Nanobody variants against a ubiquitin-like protein

The target was a ubiquitin-like protein from Eumetazoa, possibly a single domain of it.

Target sequence: MGKGINLRLILVTGKTKEYLFSTNDSAADIAQHVFDNWPDEWSEEAVTKAEILRLIYQGRFLHGNVTLGALGLPLGKTTVMHLVPRENLPEPNSHDQQQKSKNGSRRCCSTSCCIL

Starting nanobody, numbered sequentially: QVQLQESGGGLVQAGGSLRLSCAASGRDLGDYGTGWFRQAPGKEREFVATILWVGGITYYTDSVKGRFTISRDNAKNTVYLQMNSLKPDDTAVYYCAAVDLREGQVFTPEEYDYWGQGTQVTVSS

In silico complex, binder last:
């Protein structure tokens, strides 16, 4: 019933595929869908889990919660996005109780997510 | 933290060419775009071109499409801006800059966290 949003997804290798999504689909939903229905043509680019995949639109990584509806995409036209794998980050050392003092800055690679 | 060192500016006649270089250093460059802004006297700093370290994806302002080419050399962590068919309107200080794509986008100068010192490009008629 509702109109779909047509996306052309482009891999780092240059391979492309078009998908139809709804305005309610988030960036995370799109990545999960593509992961679960990974094209045979993309077998060499396969990833181990959906959380590795990131969408790039208009020069920015899309946060997982952003829906296609929030982007105001033109209906009836194909929108291009890049689908790229995320590099793994090293685990932070959980060494320091000397850091019982805060480490609450979002920019810091803190005790739970931070390394160098 | 990202450090940027740029070079290649100068004086050139209209129709000529220049190549700017920006050597980048830092951890996790793969989450960054690196590119160029320019500022002419009396004007605000404007987006010129940016390349993403991931995938080599490029973005250009309309007035330079077809004349400027941005590229990267991953082995040297260097971004290049090849400027051909230069016009007097291209005269400006050109700044290399880097944006963290997790928190910013390539078109918005205020979202770029790291900047070079600028290099003057002057195109005489």
């Amino acid at each position: 019933m509702g109109k779909g949003i047509n996306l052309r997804l482009i891999l780092v290798t240059g391979k492309t595929k078009e998908y139809l999504f709804s305005t309610n689909d988030s960036a995370a939903d799109i990545a999960q869908h593509v992961f679960d229905n990974w094209p045979d043509e993309w077998s060499e680019e396969a990833v181990t889990k959906a959380e590795i995949l990131r969408l790039i639109y208009q020069g920015r990584f899309l946060h997982g919660n952003v829906t296609l509806g929030a982007l105001g995409l033109p209906l009836g036209k194909t929108t291009v996005m890049h689908l790229v794998p995320r590099e793994n980050l090293p685990e932070p050392n959980s060494h320091d109780q000397q850091q019982k003092s805060k480490n609450g800055s979002r920019r810091c690679c803190s005790t739970s997510c931070c390394i160098l | 933290q990202v450090q940027l060192q740029e070079s290649g500016g100068g004086l050139v006649q209209a129709g000529g060419s220049l190549r700017l270089s920006c050597a980048a250093s830092g951890r996790d460059l793969g989450d960054y775009g690196t590119g160029w802004f320019r500022q002419a006297p009396g004007k605000e700093r404007e987006f010129v071109a940016t390349i993403l370290w991931v995938g080599g994806i490029t973005y250009y302002t309309d007035s330079v499409k077809g004349r400027f080419t941005i590229s990267r050399d991953n082995a040297k962590n260097t971004v290049y801006l090849q400027m051909n068919s230069l016009k007097p309107d291209d005269t400006a200080v050109y700044y290399c800059a880097a944006v963290d794509l997790r928190e910013g986008q390539v078109f918005t100068p205020e979202e770029y966290d790291y900047w070079g010192q600028g290099t003057q490009v002057t195109v005489s008629s």

All structures and binding outcomes here were computed, not measured.

The first variant tried D28G with I57M, and predicted binding dropped sharply from that of the starting design. Binder Asp28 in CDR1 had made no lasting contact, while Ile57 in CDR2 had rested against target His82, on a strand. The more flexible methionine may have fitted there less well, but the variant could not be placed reliably, and neither replacement could be blamed alone.

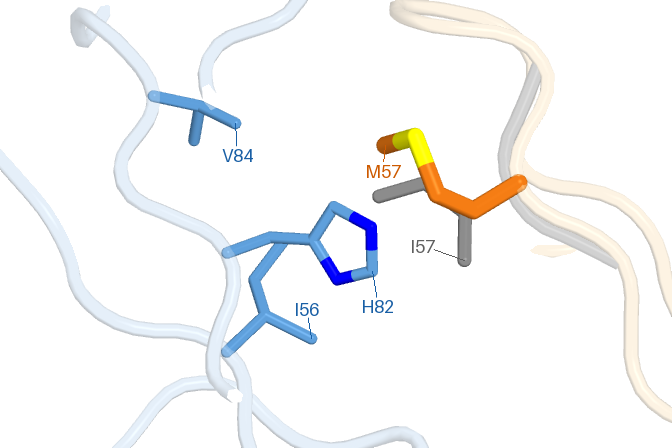
I57M laid onto the earlier pose near target Ile56, His82 and Val84, with the old side chain gray, the new one orange and target residues blue. Throughout, dashed lines are the polar contacts of just the one model drawn; the description keeps to bonds found in a majority of the models.

In silico, Y59N with L101F greatly lowered affinity and left the pose uncertain. Binder Tyr59 in CDR2 had lain against target Gly59. Binder Leu101 in CDR3 had both packed against target Phe61 and formed a backbone-to-backbone hydrogen bond with it. Asparagine offers less packing surface than tyrosine, and a bulkier ring at 101 could have disturbed the backbone pairing.

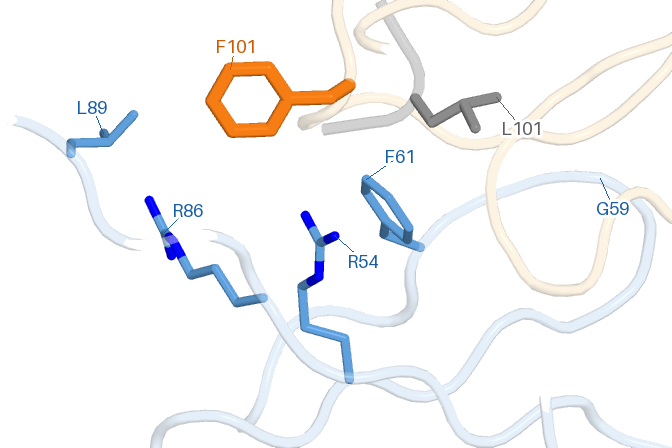
L101F overlaid on the earlier pose, with target Arg54, Gly59, Phe61 and Arg86.

The variant Q105G with E111N gave roughly unchanged predicted affinity and was not kept. Both CDR3 residues had engaged target Arg60, Gln105 by packing and Glu111 through a salt bridge. The binder now took a different pose, with Gly105 grazing target Leu11 to Gly14 and Asn111 making no steady contact. The tie therefore said little about the value of the old contacts.

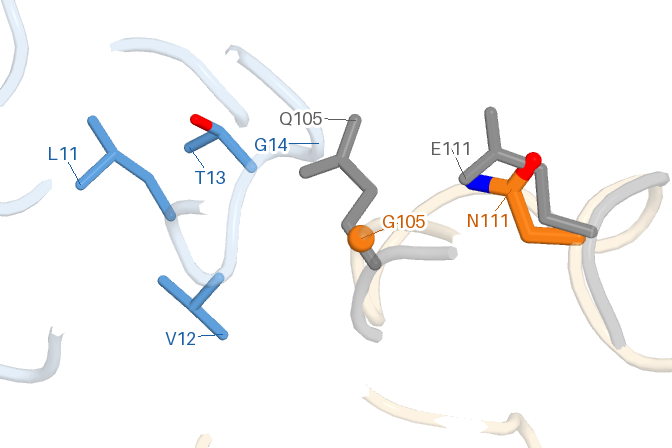
Q105G and E111N with target Leu11 to Gly14, the old binder laid onto the new pose.

When G33A and R102E were tried together, modelled binding fell steeply, with no dependable pose. Binder Gly33 in CDR1 had no stable contact, and Arg102 in CDR3 had leaned on target Phe61. Even an added methyl group can strain a loop at a glycine, but the pair did not separate that possibility from the charge reversal at 102.

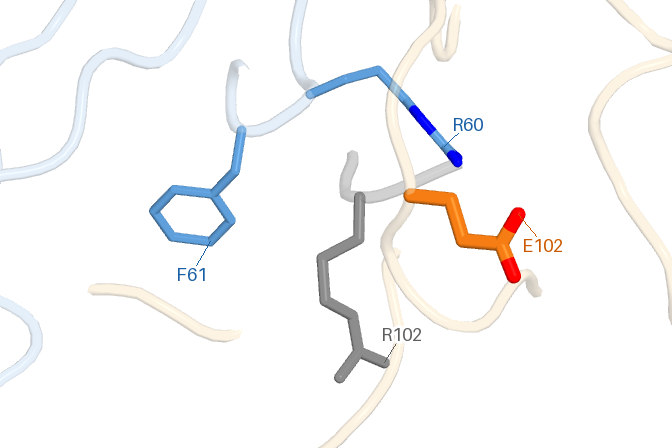
R102E beside target Arg60 and Phe61.

By computation, D31T with R102K weakened binding greatly. Binder Asp31 had only brushed target Arg54 and Phe61, and threonine removed its negative charge near that arginine. Lysine kept the charge of binder Arg102 but lacked its flat guanidinium group. Without a trustworthy pose, the cause remained open.

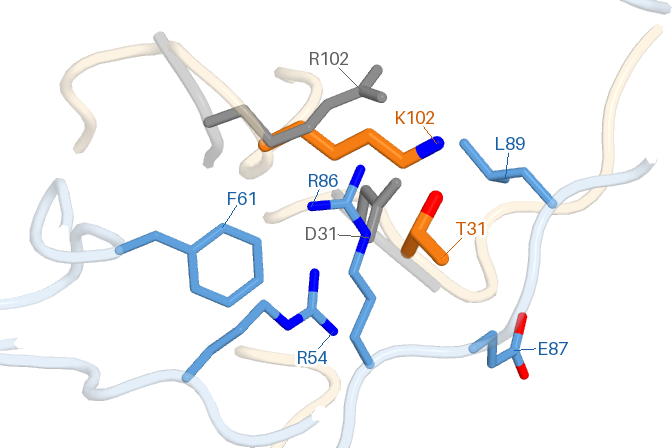
D31T and R102K on the earlier pose, near target Arg54, Phe61 and Arg86.

The variant I57K with E103W brought a large predicted loss and could not be positioned with confidence. Lysine put a charge where binder Ile57 had offered a nonpolar surface to target His82. Tryptophan added bulk and removed an acid where binder Glu103 had lightly touched target Arg60 and Arg106. Either might have been costly.

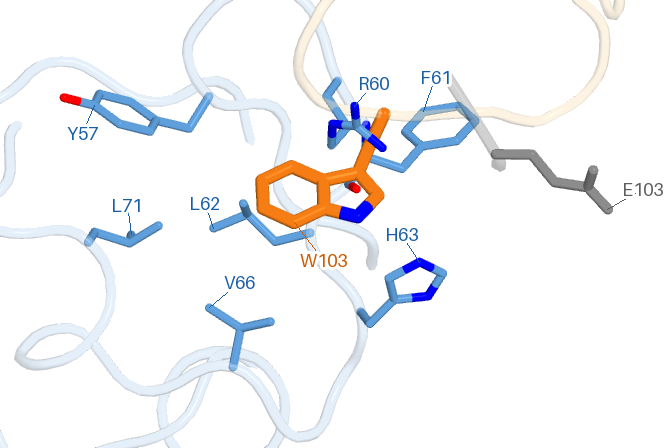
E103W on the earlier pose, among target Tyr57, Arg60, Phe61 and His63.

Next came I57N with E103D, and binding dropped far, according to the model, which found no convincing pose. Aspartate preserved the charge at binder position 103, whereas asparagine made the side chain facing target His82 polar. That cast suspicion on the loss of Ile57 without isolating it.

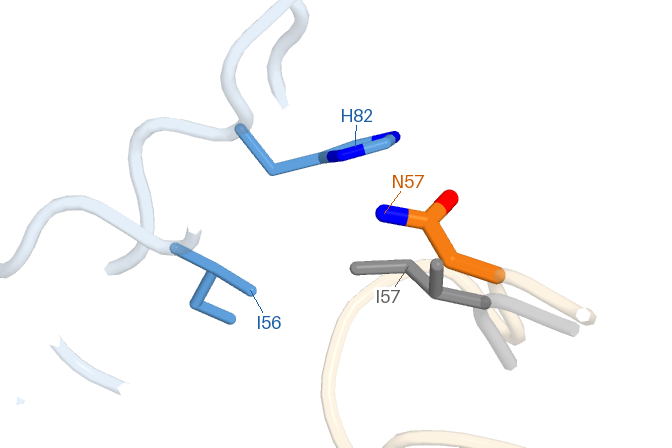
I57N on the earlier pose, next to target Ile56 and His82.

In silico, R102I with E103I cut affinity severely. The binder's Arg102, against target Phe61, and its loosely engaged Glu103 both became hydrophobic and β-branched. Two such residues in a row may have altered the shape of CDR3, although no reliable structure was available to show it.

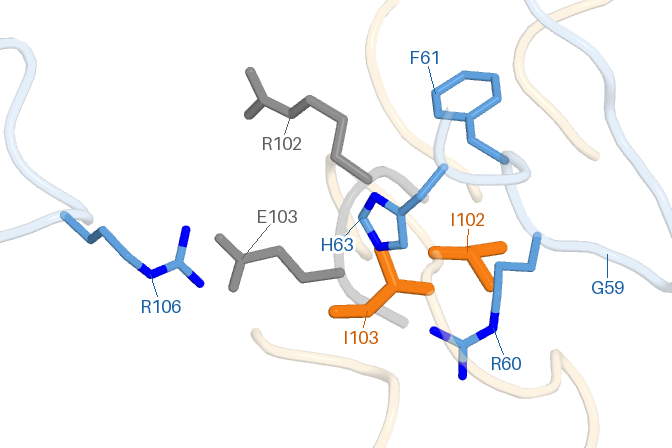
R102I and E103I on the earlier pose, with target Arg60, Phe61, His63 and Arg106.

The variant R27L with R102V showed a large predicted loss and no settled pose. Binder Arg27 in CDR1 had not been in steady contact with the target, so any effect there was presumably indirect. At 102, valine may have been too short to cover target Phe61 as arginine had.

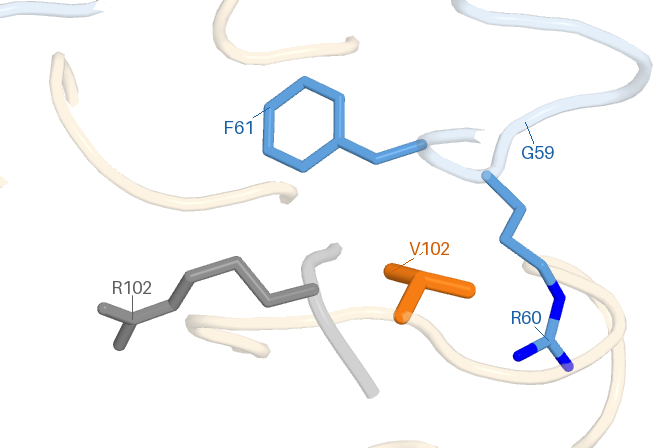
R102V on the earlier pose, beside target Gly59, Arg60 and Phe61.

With L101Y and F107H, modelled binding fell heavily and the placement became unreliable. Tyrosine put a ring in place of binder Leu101 at target Phe61, and histidine made a smaller, more polar residue of binder Phe107, which had packed against target Gln58. Both aromatic replacements at 101 had now fared badly, suggesting limited room, though each came with a second change.

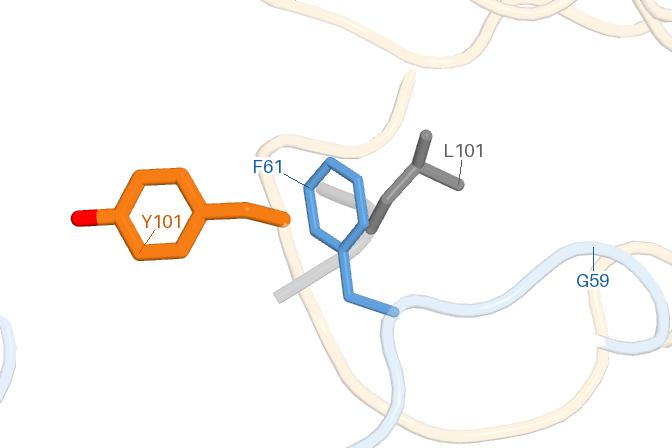
L101Y on the earlier pose, with target Gly59 and Phe61.

In the calculations, Q105D with E111N lowered affinity. Binder Asp105 still lay against target Arg60, but Asn111 lost the salt bridge to it. The pose shifted, bringing binder Trp53 against target Arg86 and breaking the backbone hydrogen bond between binder Leu101 and target Phe61. The new packing apparently did not make up for what was lost.

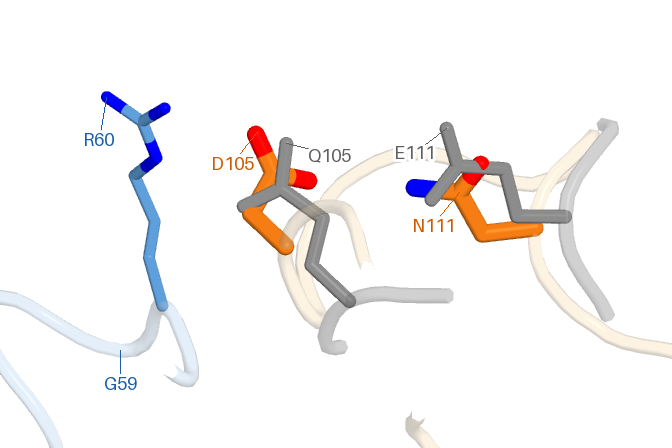
Q105D and E111N near target Gly59 and Arg60, the old binder laid onto the new pose.

The variant D31Q with G104L gave a large predicted loss, with no credible pose. Binder Asp31 had only skimmed target Arg54 and Phe61, and binder Gly104 had done the same at target Gly59 and Arg60, so lost contacts explained little. Leucine may have crowded a spot in CDR3 that suited glycine. The starting design remained the best design so far.

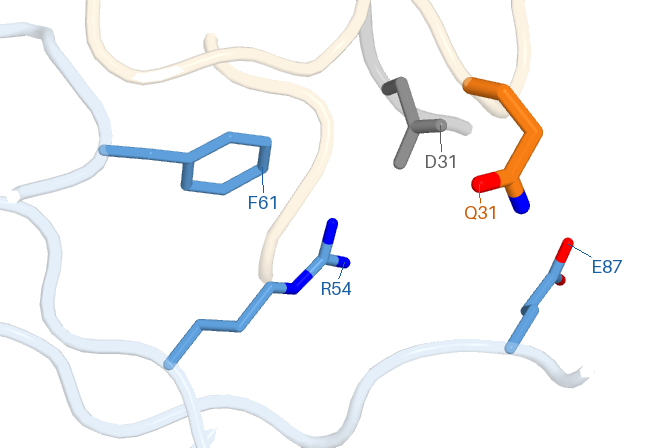
D31Q on the earlier pose, near target Arg54, Phe61 and Glu87.

R102E was then tried with E111K, and predicted binding rose, making this the best design so far. In a shifted pose, binder Glu102 kept the packing against target Phe61, gained salt bridges to target Arg54 and Arg86, and made a backbone hydrogen bond with target His63. Binder Lys111 gave up the salt bridge to target Arg60 and had no steady contact.

An acid plausibly suited those two target arginines better than another arginine did. Yet R102E had fared very badly alongside G33A, so its effect could not be read apart from its partner: G33A may have been harmful, E111K may have helped the pose shift, or both. R102E and E111K were both carried forward.

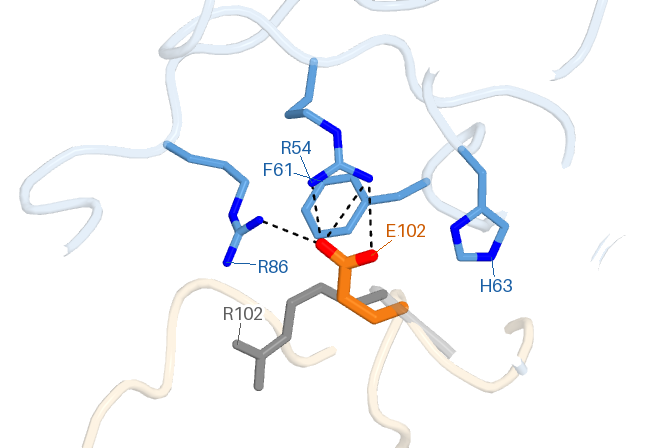
R102E with target Arg54, Phe61, His63 and Arg86.

In silico, adding Q105E and P109R raised affinity further, and this variant became the best design so far. Binder Glu105 packed against target Arg60 as glutamine had, and position 109 made no steady contact before or after. The pose moved again, and binder Asp31 lost its packing against target Phe61. These contacts did not explain the gain. A negative charge near Arg60 might have helped, although aspartate at 105 had been part of a losing pair, or removing the proline might have let CDR3 settle differently.

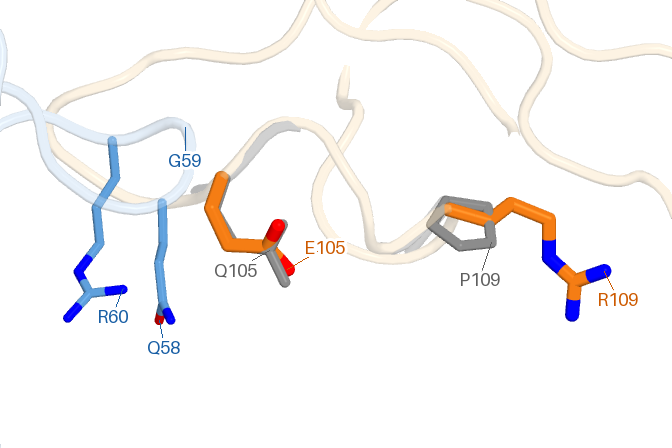
Q105E and P109R with target Gln58, Gly59 and Arg60.

The variant adding V54T and I57Y to that design showed a large predicted loss and no reliable pose. Binder Val54 had nestled against target Phe61 and Val84, and binder Ile57 against target His82. Threonine is shaped like valine but would bring a hydroxyl into that hydrophobic patch, and tyrosine may have been too large at 57.

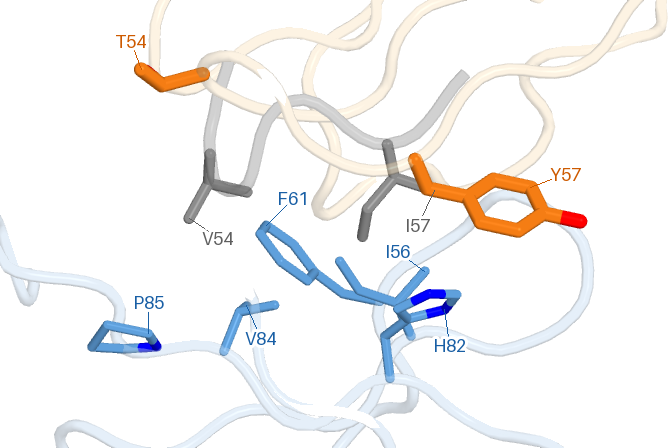
I57Y and V54T on the earlier pose, with target Ile56, Phe61, His82 and Val84.

G30A was tried with L101S, and modelled binding fell far below that of the best design so far, leaving the pose undetermined. Binder Gly30 had only just reached target Phe61, whereas Leu101 had held it through both side chain and backbone. Serine could in principle keep the hydrogen bond, but would probably lose most of the nonpolar packing.

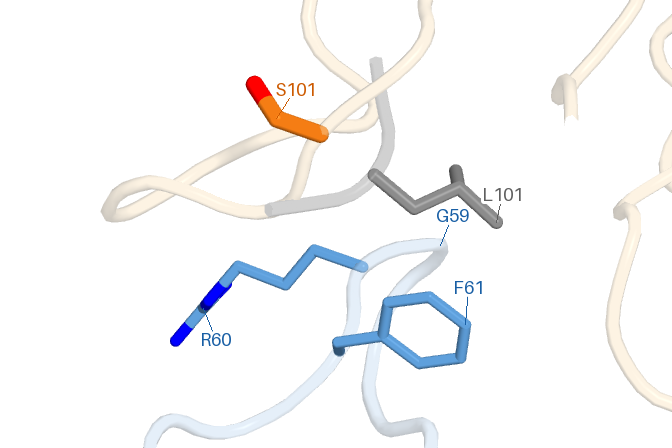
L101S on the earlier pose, beside target Gly59, Arg60 and Phe61.

The best design overall carried R102E, Q105E, P109R and E111K, all in CDR3. It was predicted to bind far better than the starting design, with moderate confidence in the modelled interface.

Final sequence: QVQLQESGGGLVQAGGSLRLSCAASGRDLGDYGTGWFRQAPGKEREFVATILWVGGITYYTDSVKGRFTISRDNAKNTVYLQMNSLKPDDTAVYYCAAVDLEEGEVFTREKYDYWGQGTQVTVSS

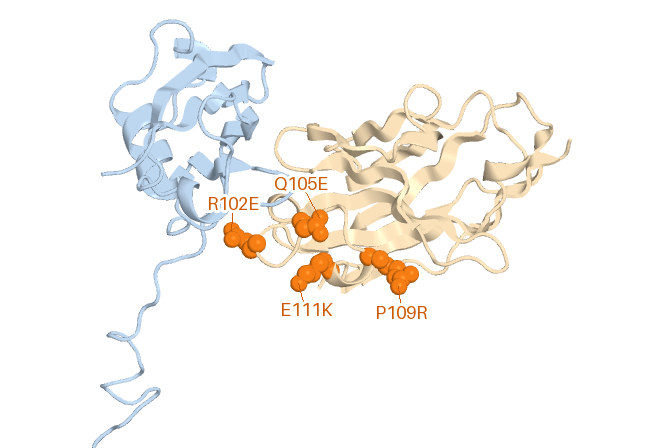
The whole final complex, with the target pale blue, the binder pale orange and side chains that differ from the start as orange spheres.

Taken together, the predictions favored a binder that paired its CDR3 backbone with the target's, through binder Leu101 to target Phe61 and binder Val106 to target Gly59. CDR2 supplied largely nonpolar packing alongside: Leu52 on target Ile56, Val54 on target Phe61 and Val84, Ile57 on target His82, and Tyr59 on target Gly59. Around this core, they favored acids facing the target's arginines. In the final model, binder Glu102 bridged to target Arg54 and Arg86, binder Asp31 also bridged to Arg86, and binder Glu105 lay against target Arg60. The original salt bridge from binder position 111 was dispensable in that setting.

The predictions disfavored every variant that replaced binder Ile57, Leu101 or Asp31, as well as those that put lysine or a β-branched residue at 102, made 54, 59 or 107 more polar, or enlarged the loop glycines at 30, 33 or 104. Because replacements always came in pairs, these preferences were inferences, best supported for keeping isoleucine at 57 and leucine at 101.